The target is a DUF433 domain-containing protein from Cyanophyceae, and the binder is a nanobody.

Target sequence: MNAKLVNSLVQIIESLTPEEQSLLFERLHNNTIQVTPGVCGGQPRIRNTRIPVWTLVAFRQQGADDEELLRNYPTLNPADLSATWLYYEQHREECDRVIASLNEDRDD

Starting nanobody, numbered sequentially along the chain: QVQLQESGGGLVQPGGSLRLSCAASGTDLKKHIVGWYRQAPGKERELVASIIGRSYTEYAESVEGRFTISRDNVKNTLYLQMNSLKPEDTAMYYCRDFKTGSWGQGTQVTVSS

Predicted starting complex, target first:
């Protein structure tokens, strides 16, 4: 482990303005959430997995917690879930629309 | 209140087939995320197959192409059709309703010659 490198990164991050910190976290999370035509129907997915954001959100909406999701999707780590929840907050309407389409029948 | 009852397990030879059923009462499984888990001796419980929404299905890599999950909303029953069974599929199989957090009591599947 390179503790000197980590300490230097902390100092750099602590010198950023709040706006710069937001940009940094956004770029780090963008590397976690990928959109690739032809993969998961072009839906946002976690890194290089085939796990769409909407899948994890759907489970959470029905009560699954992070621990259960990590057990069910062992290729994911806690940072992946954090990035997923942040992405959802920024794209809530789009994601909810996808989930609603999965429940679609003619429930009149 | 909510009860899930699995059935259909048994002893079968490699290459054989079984169909598991999970009858639900006290809740309506329509639109719930539902799934089948299994737990082999000495191993952790693992999600094998799930239905999200009306008909979106997911499968563990180890069973994809061999197992089929389905739900009959009229009978309020979840199914797992297991084909081309292997000794590695030997486990206690549980159904789960994610919305209510409920589990069944399990049904044993044993694949051996």
């Amino acid at each position: 482990m390179n503790a000197k490198l980590v300490n230097s990164l902390v100092q750099i991050i602590e010198s950023l303005t709040p706006e710069e910190q937001s940009l940094l976290f956004e770029r780090l999370h963008n590397n976690t959430i990928q959109v690739t035509p032809g993969v998961c129907g072009g839906q946002p997915r976690i890194r290089n997995t085939r796990i769409p954001v909407w899948t994890l959100v759907a489970f959470r909406q029905q009560g699954a917690d992070d621990e259960e999701l990590l057990r069910n999707y062992p290729t994911l780590n806690p940072a992946d879930l954090s990035a997923t929840w942040l992405y959802y907050e920024q794209h809530r309407e789009e994601c909810d629309r996808v989930i609603a389409s999965l429940n679609e029948d003619r429930d009149d | 209140q909510v009860q899930l009852q699995e059935s259909g397990g048994g002893l079968v030879q490699p290459g054989g087939s079984l169909r598991l059923s999970c009858a639900a009462s006290g809740t309506d499984l329509k639109k719930h995320i539902v799934g089948w888990y299994r737990q082999a001796p000495g191993k952790e419980r693992e999600l094998v197959a799930s239905i999200i929404g009306r008909s979106y299905t997911e499968y563990a890599e180890s069973v994809e192409g061999r197992f089929t999950i389905s739900r009959d909303n009229v009978k309020n029953t979840l199914y797992l059709q297991m084909n081309s069974l292997k000794p590695e599929d030997t486990a206690m199989y549980y159904c789960r309703d994610f919305k209510t957090g409920s589990w069944g009591q399990g049904t044993q599947v044993t694949v051996s010659s």

Both the structures and the effects described here are computed by a structural model; they are likely, but nobody has verified them by experiment.

## Round 1: p.Lys99Arg

Following p.Lys99Arg, the predicted affinity of the binder for the target is maintained, with the starting design as reference. Residue 99 sits in CDR3, where the lysine lies against the target's Gln62. Arginine stays there and adds a side-chain hydrogen bond to the backbone of Gln61, while the binder's Arg54 loses its bond to the backbone of Glu104. Both residues are positively charged, so the swap may simply be too mild to matter. The starting design remains the running best.

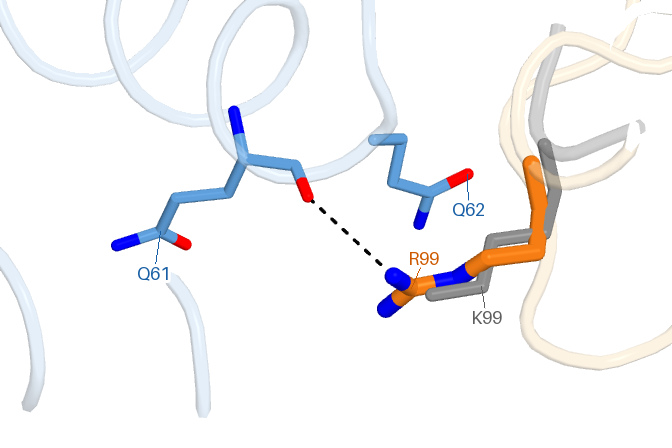
Close-up of p.Lys99Arg, with the old side chain in gray, the new one in orange and the target's Gln61 and Gln62 in blue. The close-ups each come from a single predicted structure, whose polar contacts are dashed; only those that persist from model to model count as bonds in the text.

## Round 2: p.Gly53Ser

p.Gly53Ser: no predicted change in binding. Gly53, in CDR2, has only slight contact with the target's Leu102 and Asn103. Serine's side chain makes a hydrogen bond to the backbone of Leu102 and rests against that residue. One small polar contact probably adds too little to shift the prediction. The starting design stays in place.

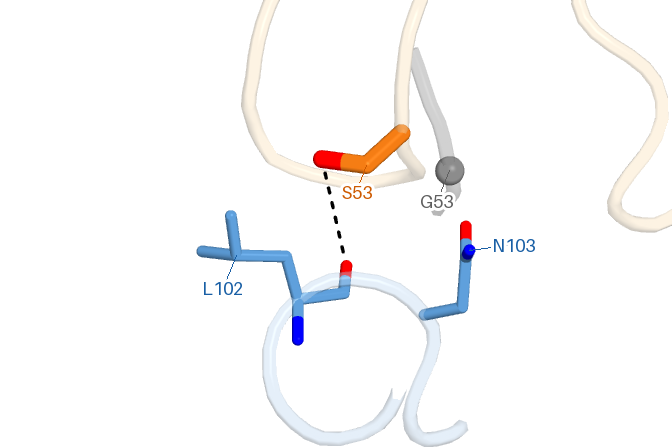
Close-up of p.Gly53Ser beside the target's Leu102 and Asn103.

## Round 3: p.Arg54Tyr with p.Gly101Lys

Together, p.Arg54Tyr and p.Gly101Lys leave the binder's predicted hold on the target as it was, versus the running best. In CDR2, Tyr54 keeps the backbone-to-backbone hydrogen bond with the target's Leu102 but loses the arginine side chain's bond to the backbone of Glu104; it now lies against Asp105 and Arg106. In CDR3, Gly101 has no steady contact, whereas Lys101 bonds to the backbone of Gly63. Elsewhere, the binder's Tyr37 loses its hydrogen bond to Glu68. Gains and losses may offset each other, and the pair can't be separated. Neither change is carried forward.

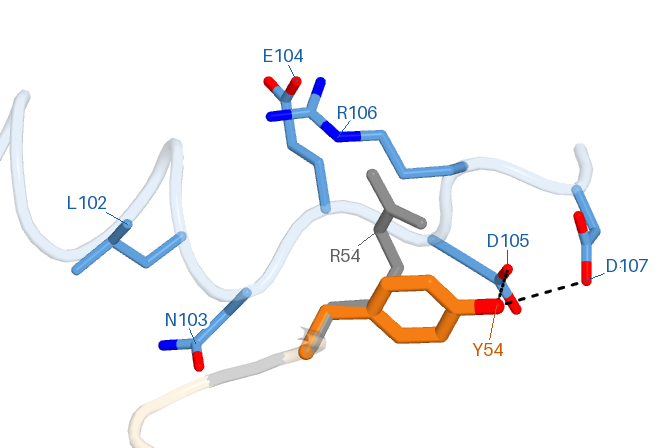
Close-up of p.Arg54Tyr near the target's Leu102, Asn103, Glu104, Asp105, Arg106 and Asp107.

## Round 4: p.Ile52Thr with p.Gly53Asn

Where p.Ile52Thr and p.Gly53Asn are made together, this binder's predicted affinity slips, and by a large margin. Ile52, in CDR2, rests against the target's Trp54 and Phe59. With both changes, the model can't place the binder reliably, so there are no new contacts to interpret. Threonine is more polar than isoleucine, which may suit those aromatic neighbors poorly, but Asn53 could share the blame. The starting design is kept.

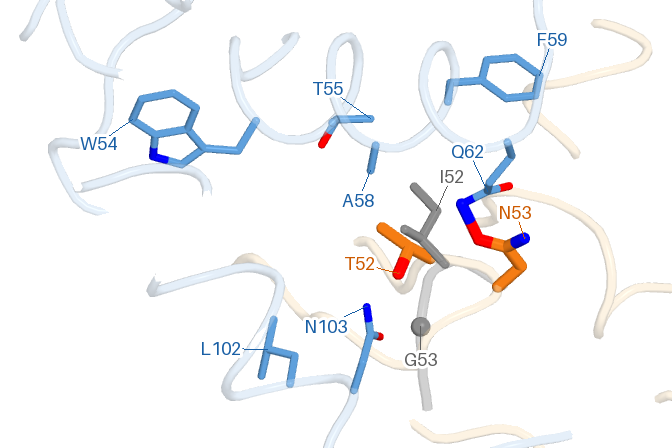
Close-up of p.Ile52Thr and p.Gly53Asn, with the target's Trp54, Thr55, Ala58, Phe59, Gln62, Leu102 and Asn103.

## Round 5: p.Lys31Ser

The short version for p.Lys31Ser: likely no change in binding. Lys31, in CDR1, makes a hydrogen bond to the target's Gln62 through its own backbone, while its side chain lies against Asn103. Serine keeps the backbone bond and gives up the Asn103 contact. The longer side chain seems to contribute little here. The starting design still leads.

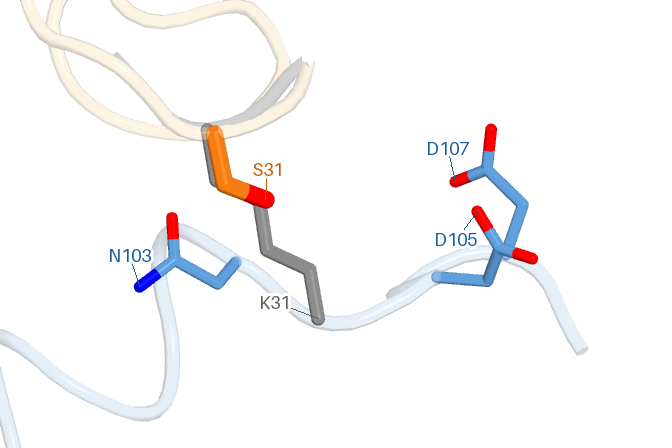
Close-up of p.Lys31Ser near the target's Asn103, Asp105 and Asp107.

## Round 6: p.Ile52Phe with p.Arg54Gly

Following p.Ile52Phe and p.Arg54Gly, the predicted affinity of the binder for the target increases, with the running best as reference. Phe52 reaches Trp54, Thr55, Ala58 and Phe59 on the target, a broader contact than isoleucine's. Gly54 gives up arginine's hydrogen bonds and its contact with Asp105, keeping only light contact around Leu102, Asn103 and Glu104. Nearby, the binder's Gly53 gains a backbone hydrogen bond to Asn103, Tyr56 meets Thr55, and Lys30 lies against Asp105. The larger aromatic side chain is a plausible source of the gain, though the two changes are not tested apart. Both are carried forward in the new running best.

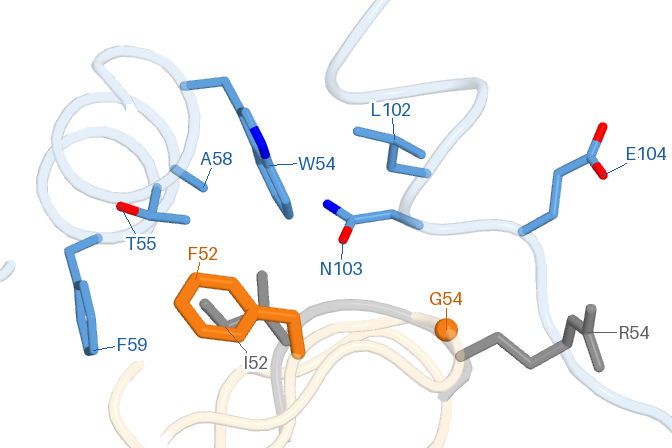
Close-up of p.Ile52Phe and p.Arg54Gly, with the target's Trp54, Thr55, Ala58, Phe59, Leu102, Asn103 and Glu104.

## Round 7: p.Tyr56Arg

p.Tyr56Arg: a far worse binder, by prediction. Tyr56, in CDR2, rests against the target's Trp54 and Thr55. Arginine lies against Leu102 instead. The binder's Phe52 also loses Trp54, while Glu58 trades its packing against Tyr73 for a hydrogen bond to Thr55. Losing an aromatic ring beside Trp54 may be the main cost. Tyr56 stays.

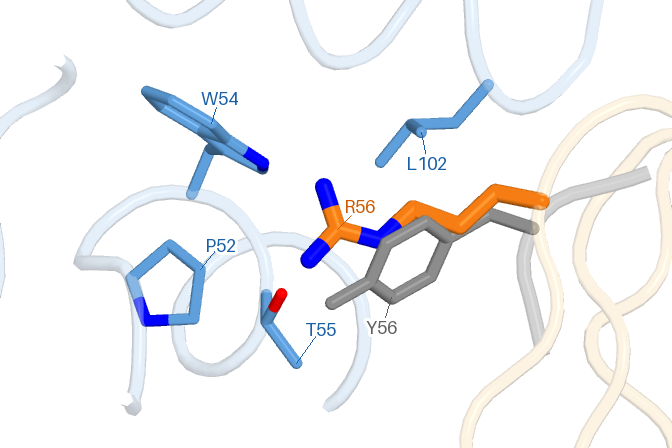
Close-up of p.Tyr56Arg near the target's Pro52, Trp54, Thr55 and Leu102.

## Round 8: p.Phe52Leu with p.Tyr56Ile

p.Phe52Leu and p.Tyr56Ile together leave the binder's predicted hold on the target much looser, versus the running best. Before the changes, both aromatic residues touch Trp54 and Thr55, and Phe52 also covers Ala58 and Phe59. Afterward, no reliable placement emerges. Leucine and isoleucine are still nonpolar, so the loss of both aromatic rings may be what hurts, but the shares can't be divided. The running best is unchanged.

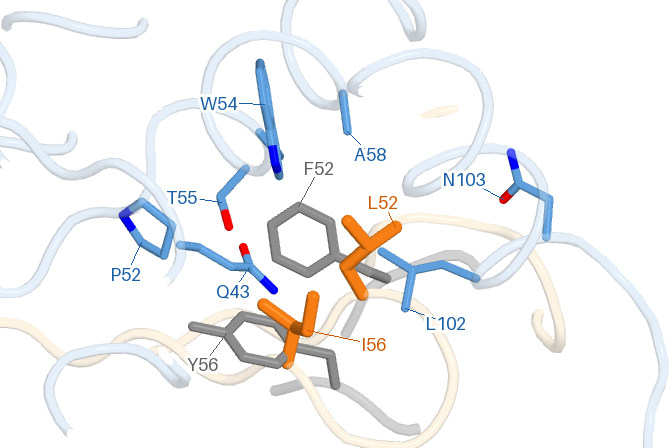
Close-up of p.Phe52Leu and p.Tyr56Ile, with the target's Gln43, Pro52, Trp54, Thr55, Ala58, Leu102 and Asn103.

## Round 9: p.Lys31His

Where p.Lys31His is made, this binder's predicted affinity slips. His31 keeps the backbone hydrogen bond to the target's Gln62 and gains both hydrogen bonds and packing at Asn103. Yet the binder's Phe52 loses Trp54, and its Tyr56 loses Thr55. The new polar contacts may not repay those aromatic losses. Lys31 remains.

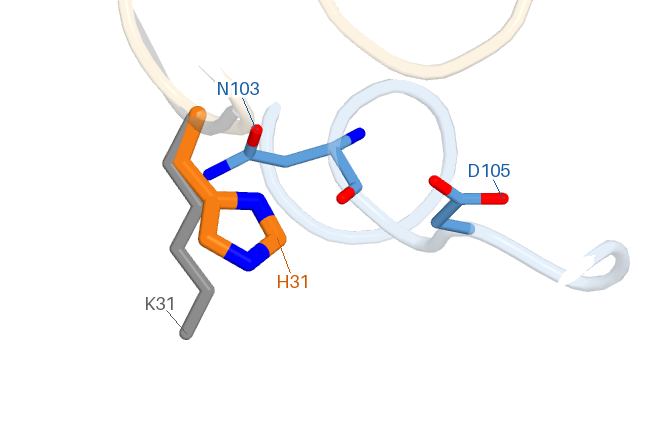
Close-up of p.Lys31His near the target's Asn103 and Asp105.

## Round 10: p.Phe52Ser with p.Gly54Lys

The short version for p.Phe52Ser with p.Gly54Lys: likely much worse binding. Phe52 spans Trp54, Thr55, Ala58 and Phe59 on the target; Gly54 sits lightly by Leu102, Asn103 and Glu104. Once again the model finds no dependable arrangement. Serine is small and polar, a poor stand-in for phenylalanine on a largely nonpolar patch, though the effect of Lys54 remains unknown. Neither change is kept.

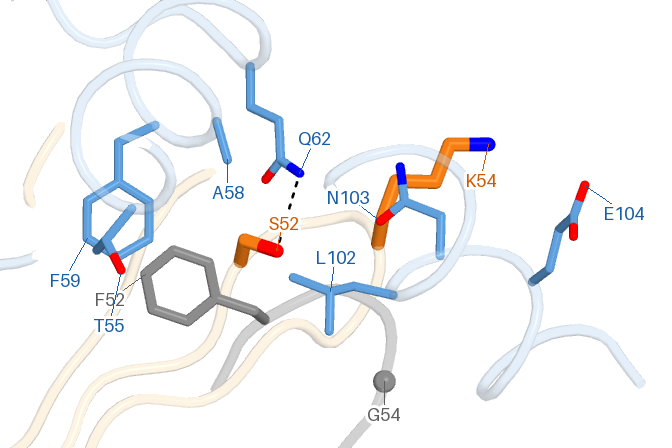
Close-up of p.Phe52Ser and p.Gly54Lys, with the target's Thr55, Ala58, Phe59, Gln62, Leu102, Asn103 and Glu104.

## Round 11: p.Phe98Val

Following p.Phe98Val, the predicted affinity of the binder for the target increases, with the running best as reference. Phe98, in CDR3, lies against the target's Phe59 and Glu68. Valine keeps Phe59 but meets Gln62 instead of Glu68. Other contacts are mixed: the binder's Tyr37 swaps its hydrogen bond to Glu68 for packing against Asn72, Glu58 swaps packing on Tyr73 for a hydrogen bond to Thr55, and Phe52 loses Trp54. A smaller nonpolar side chain may simply fit better here. Val98 joins the running best.

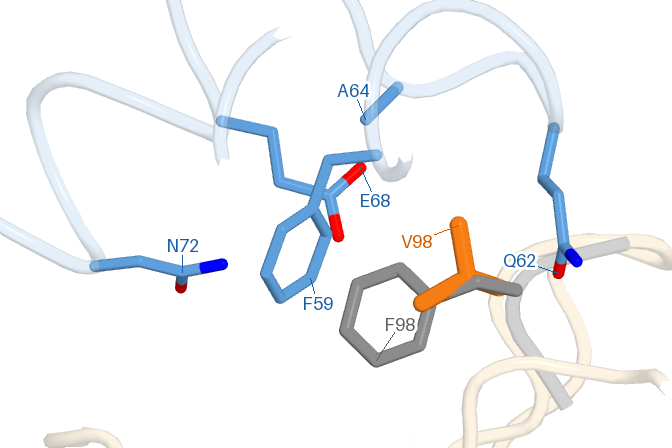
Close-up of p.Phe98Val, with the target's Phe59, Gln62, Ala64, Glu68 and Asn72.

## Round 12: p.Gly53Arg with p.Val98Leu

p.Gly53Arg with p.Val98Leu: a far worse binder, by prediction. Gly53 starts with a backbone hydrogen bond to the target's Asn103, and Val98 with contacts to Phe59 and Gln62. Afterward, Arg53's side chain bonds to the backbone of Gln62, while Leu98 lies against Arg71 and Asn72, with a backbone bond to Arg71. The whole binder sits differently, so these contacts can't show which change is responsible. Both are dropped.

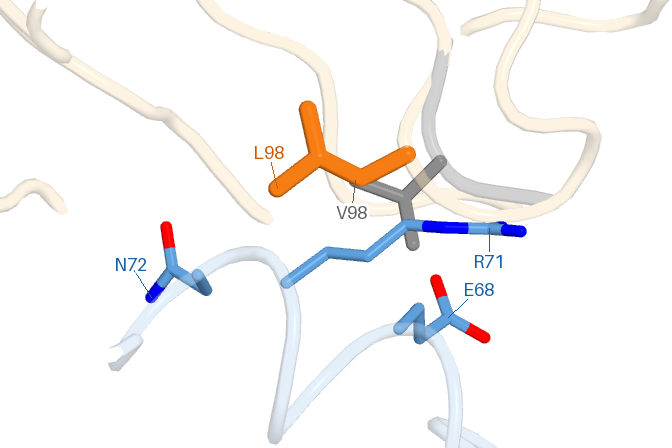
Close-up of p.Val98Leu near the target's Glu68, Arg71 and Asn72, with the old binder laid onto the new pose.

## Round 13: p.Lys31Asn

p.Lys31Asn leaves the binder's predicted hold on the target tighter, versus the running best. Lysine bonds to Gln62 through its backbone and to the backbone of Asn103 through its side chain. Asparagine keeps the first bond, rests against Asn103 and extends a side-chain hydrogen bond to the backbone of Glu104. The binder's Phe52 regains Trp54, and its Asn73 bonds to Glu104, though Gly53 loses its bond to Asn103. A compact, polar amide may suit this loop. Asn31 is carried forward.

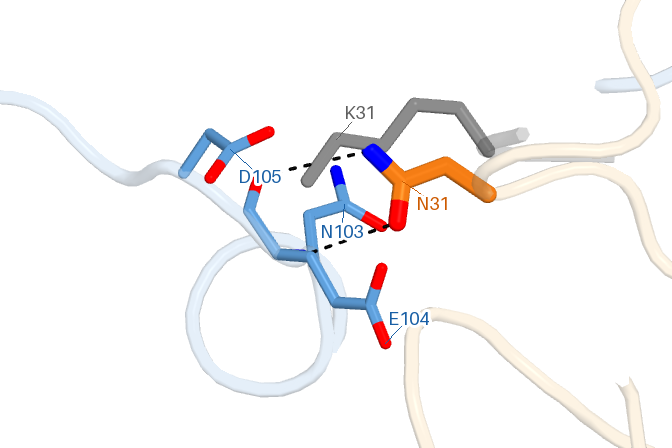
Close-up of p.Lys31Asn, with the target's Asn103, Glu104 and Asp105.

## Round 14: p.Glu58Gln with p.Lys99Arg

Where p.Glu58Gln and p.Lys99Arg are made together, this binder's predicted affinity slips heavily. Glu58, in CDR2, bonds to the target's Tyr73 and packs against it; Gln58 leaves Tyr73 and only grazes Arg50, Pro52 and Thr55. Arg99 stays against Gln62, as lysine did. The binder's Phe52 shifts from Trp54 and Thr55 to Ile99, Leu102 and Asn103, and Asn31 loses its bond to Glu104. Losing glutamate's negative charge may matter, but Arg99 clouds the picture. The running best holds.

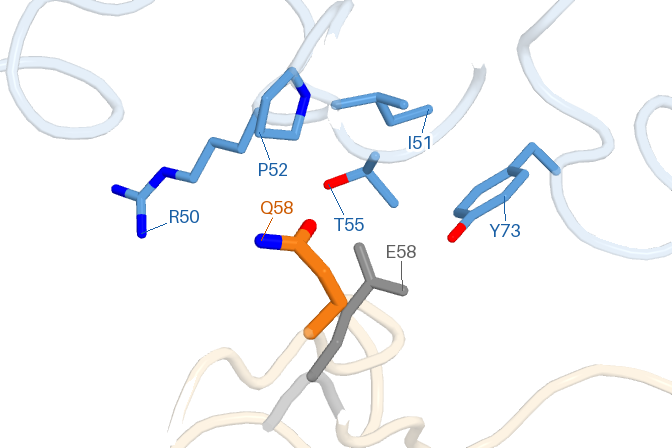
Close-up of p.Glu58Gln, with the target's Arg50, Ile51, Pro52, Thr55 and Tyr73.

## Round 15: p.Lys99Arg

The short version for p.Lys99Arg, now on the improved background: likely worse binding. Arg99 still lies against the target's Gln62, so the local contact looks the same. The differences are elsewhere: the binder's Asn31 loses both Asn103 and the backbone of Glu104, and Phe52 loses Trp54. The charge is unchanged, so arginine's bulk may be less welcome here, but the contacts don't show how it would cause those losses. Lys99 stays.

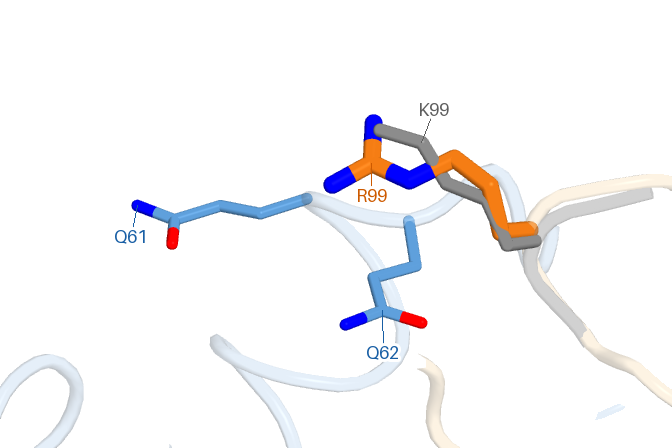
Close-up of p.Lys99Arg on the improved background, with the target's Gln61 and Gln62.

## Round 16: p.Tyr56Arg with p.Lys99Arg

Following p.Tyr56Arg and p.Lys99Arg, the predicted affinity of the binder for the target decreases, with the running best as reference. Tyr56 touches Trp54 and Leu102; Arg56 keeps only Leu102. Arg99 remains against Gln62. The binder's Gly53 gains a backbone bond to Asn103 and Glu58 meets Thr55, but Asn31 loses Asn103 and Glu104, and Asn73 loses Glu104. Losing the aromatic contact with Trp54 may contribute, although Arg99 alone is already predicted to be harmful on this background. Neither change is kept.

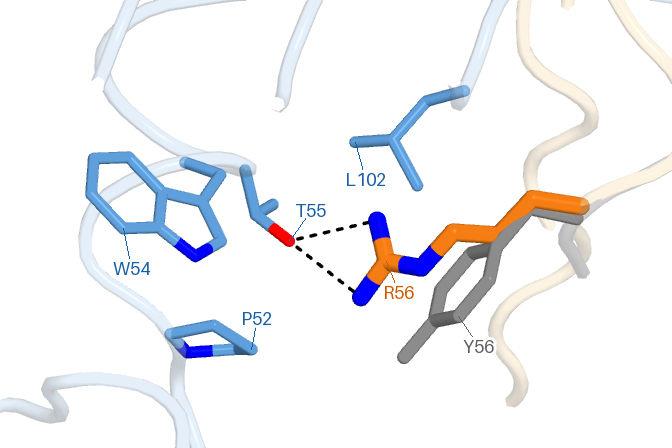
Close-up of p.Tyr56Arg on the improved background, with the target's Pro52, Trp54, Thr55 and Leu102.

## The final design

The overall best is the design from round 13, carrying p.Lys31Asn, p.Ile52Phe, p.Arg54Gly and p.Phe98Val. It is predicted to bind far better than the start, with a confidently modelled interface.

Final sequence: QVQLQESGGGLVQPGGSLRLSCAASGTDLKNHIVGWYRQAPGKERELVASIFGGSYTEYAESVEGRFTISRDNVKNTLYLQMNSLKPEDTAMYYCRDVKTGSWGQGTQVTVSS

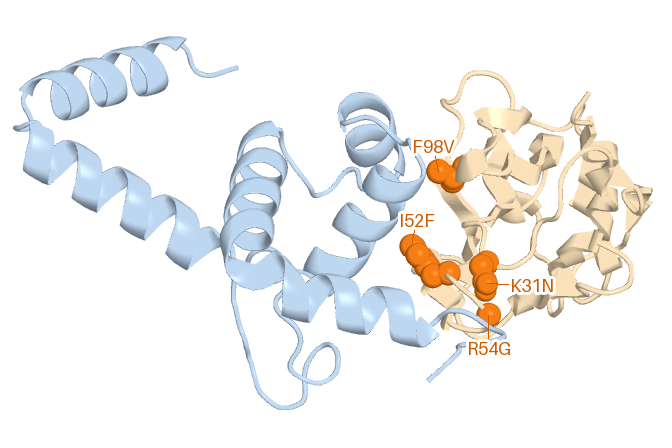
The whole final complex, with the target in pale blue, the binder in pale orange and the side chains that differ from the start as orange spheres.

## What this target wants from a binder

The predictions favor an aromatic CDR2 surface against the target's Trp54, Thr55, Ala58 and Phe59. Position 52 appears to want phenylalanine; threonine, serine and leucine all accompany large losses, though always with a second change. Position 56 favors tyrosine, and arginine alone is costly there. Glycine at 54 works alongside Phe52, but its own effect is unresolved.

In CDR3, position 98 favors compact, nonpolar valine over phenylalanine; leucine is doubtful, having been tried only with Arg53. Lysine is the safer choice at 99, since arginine is neutral at first but harmful later. At 31, in CDR1, asparagine is favored near Asn103 and Glu104, while histidine is not, despite its extra hydrogen bonds. Glu58 is worth keeping for its contact with Tyr73, though its replacement was tested only alongside Arg99.

Other modelled anchors are untested: Ile33 against Ala58, Phe59 and Gln62; Tyr37 and Leu47 at Asn72; and Arg96, whose positive charge pairs with Glu68. Above all, the predictions advise against trading the aromatic CDR2 contacts for a few extra polar ones.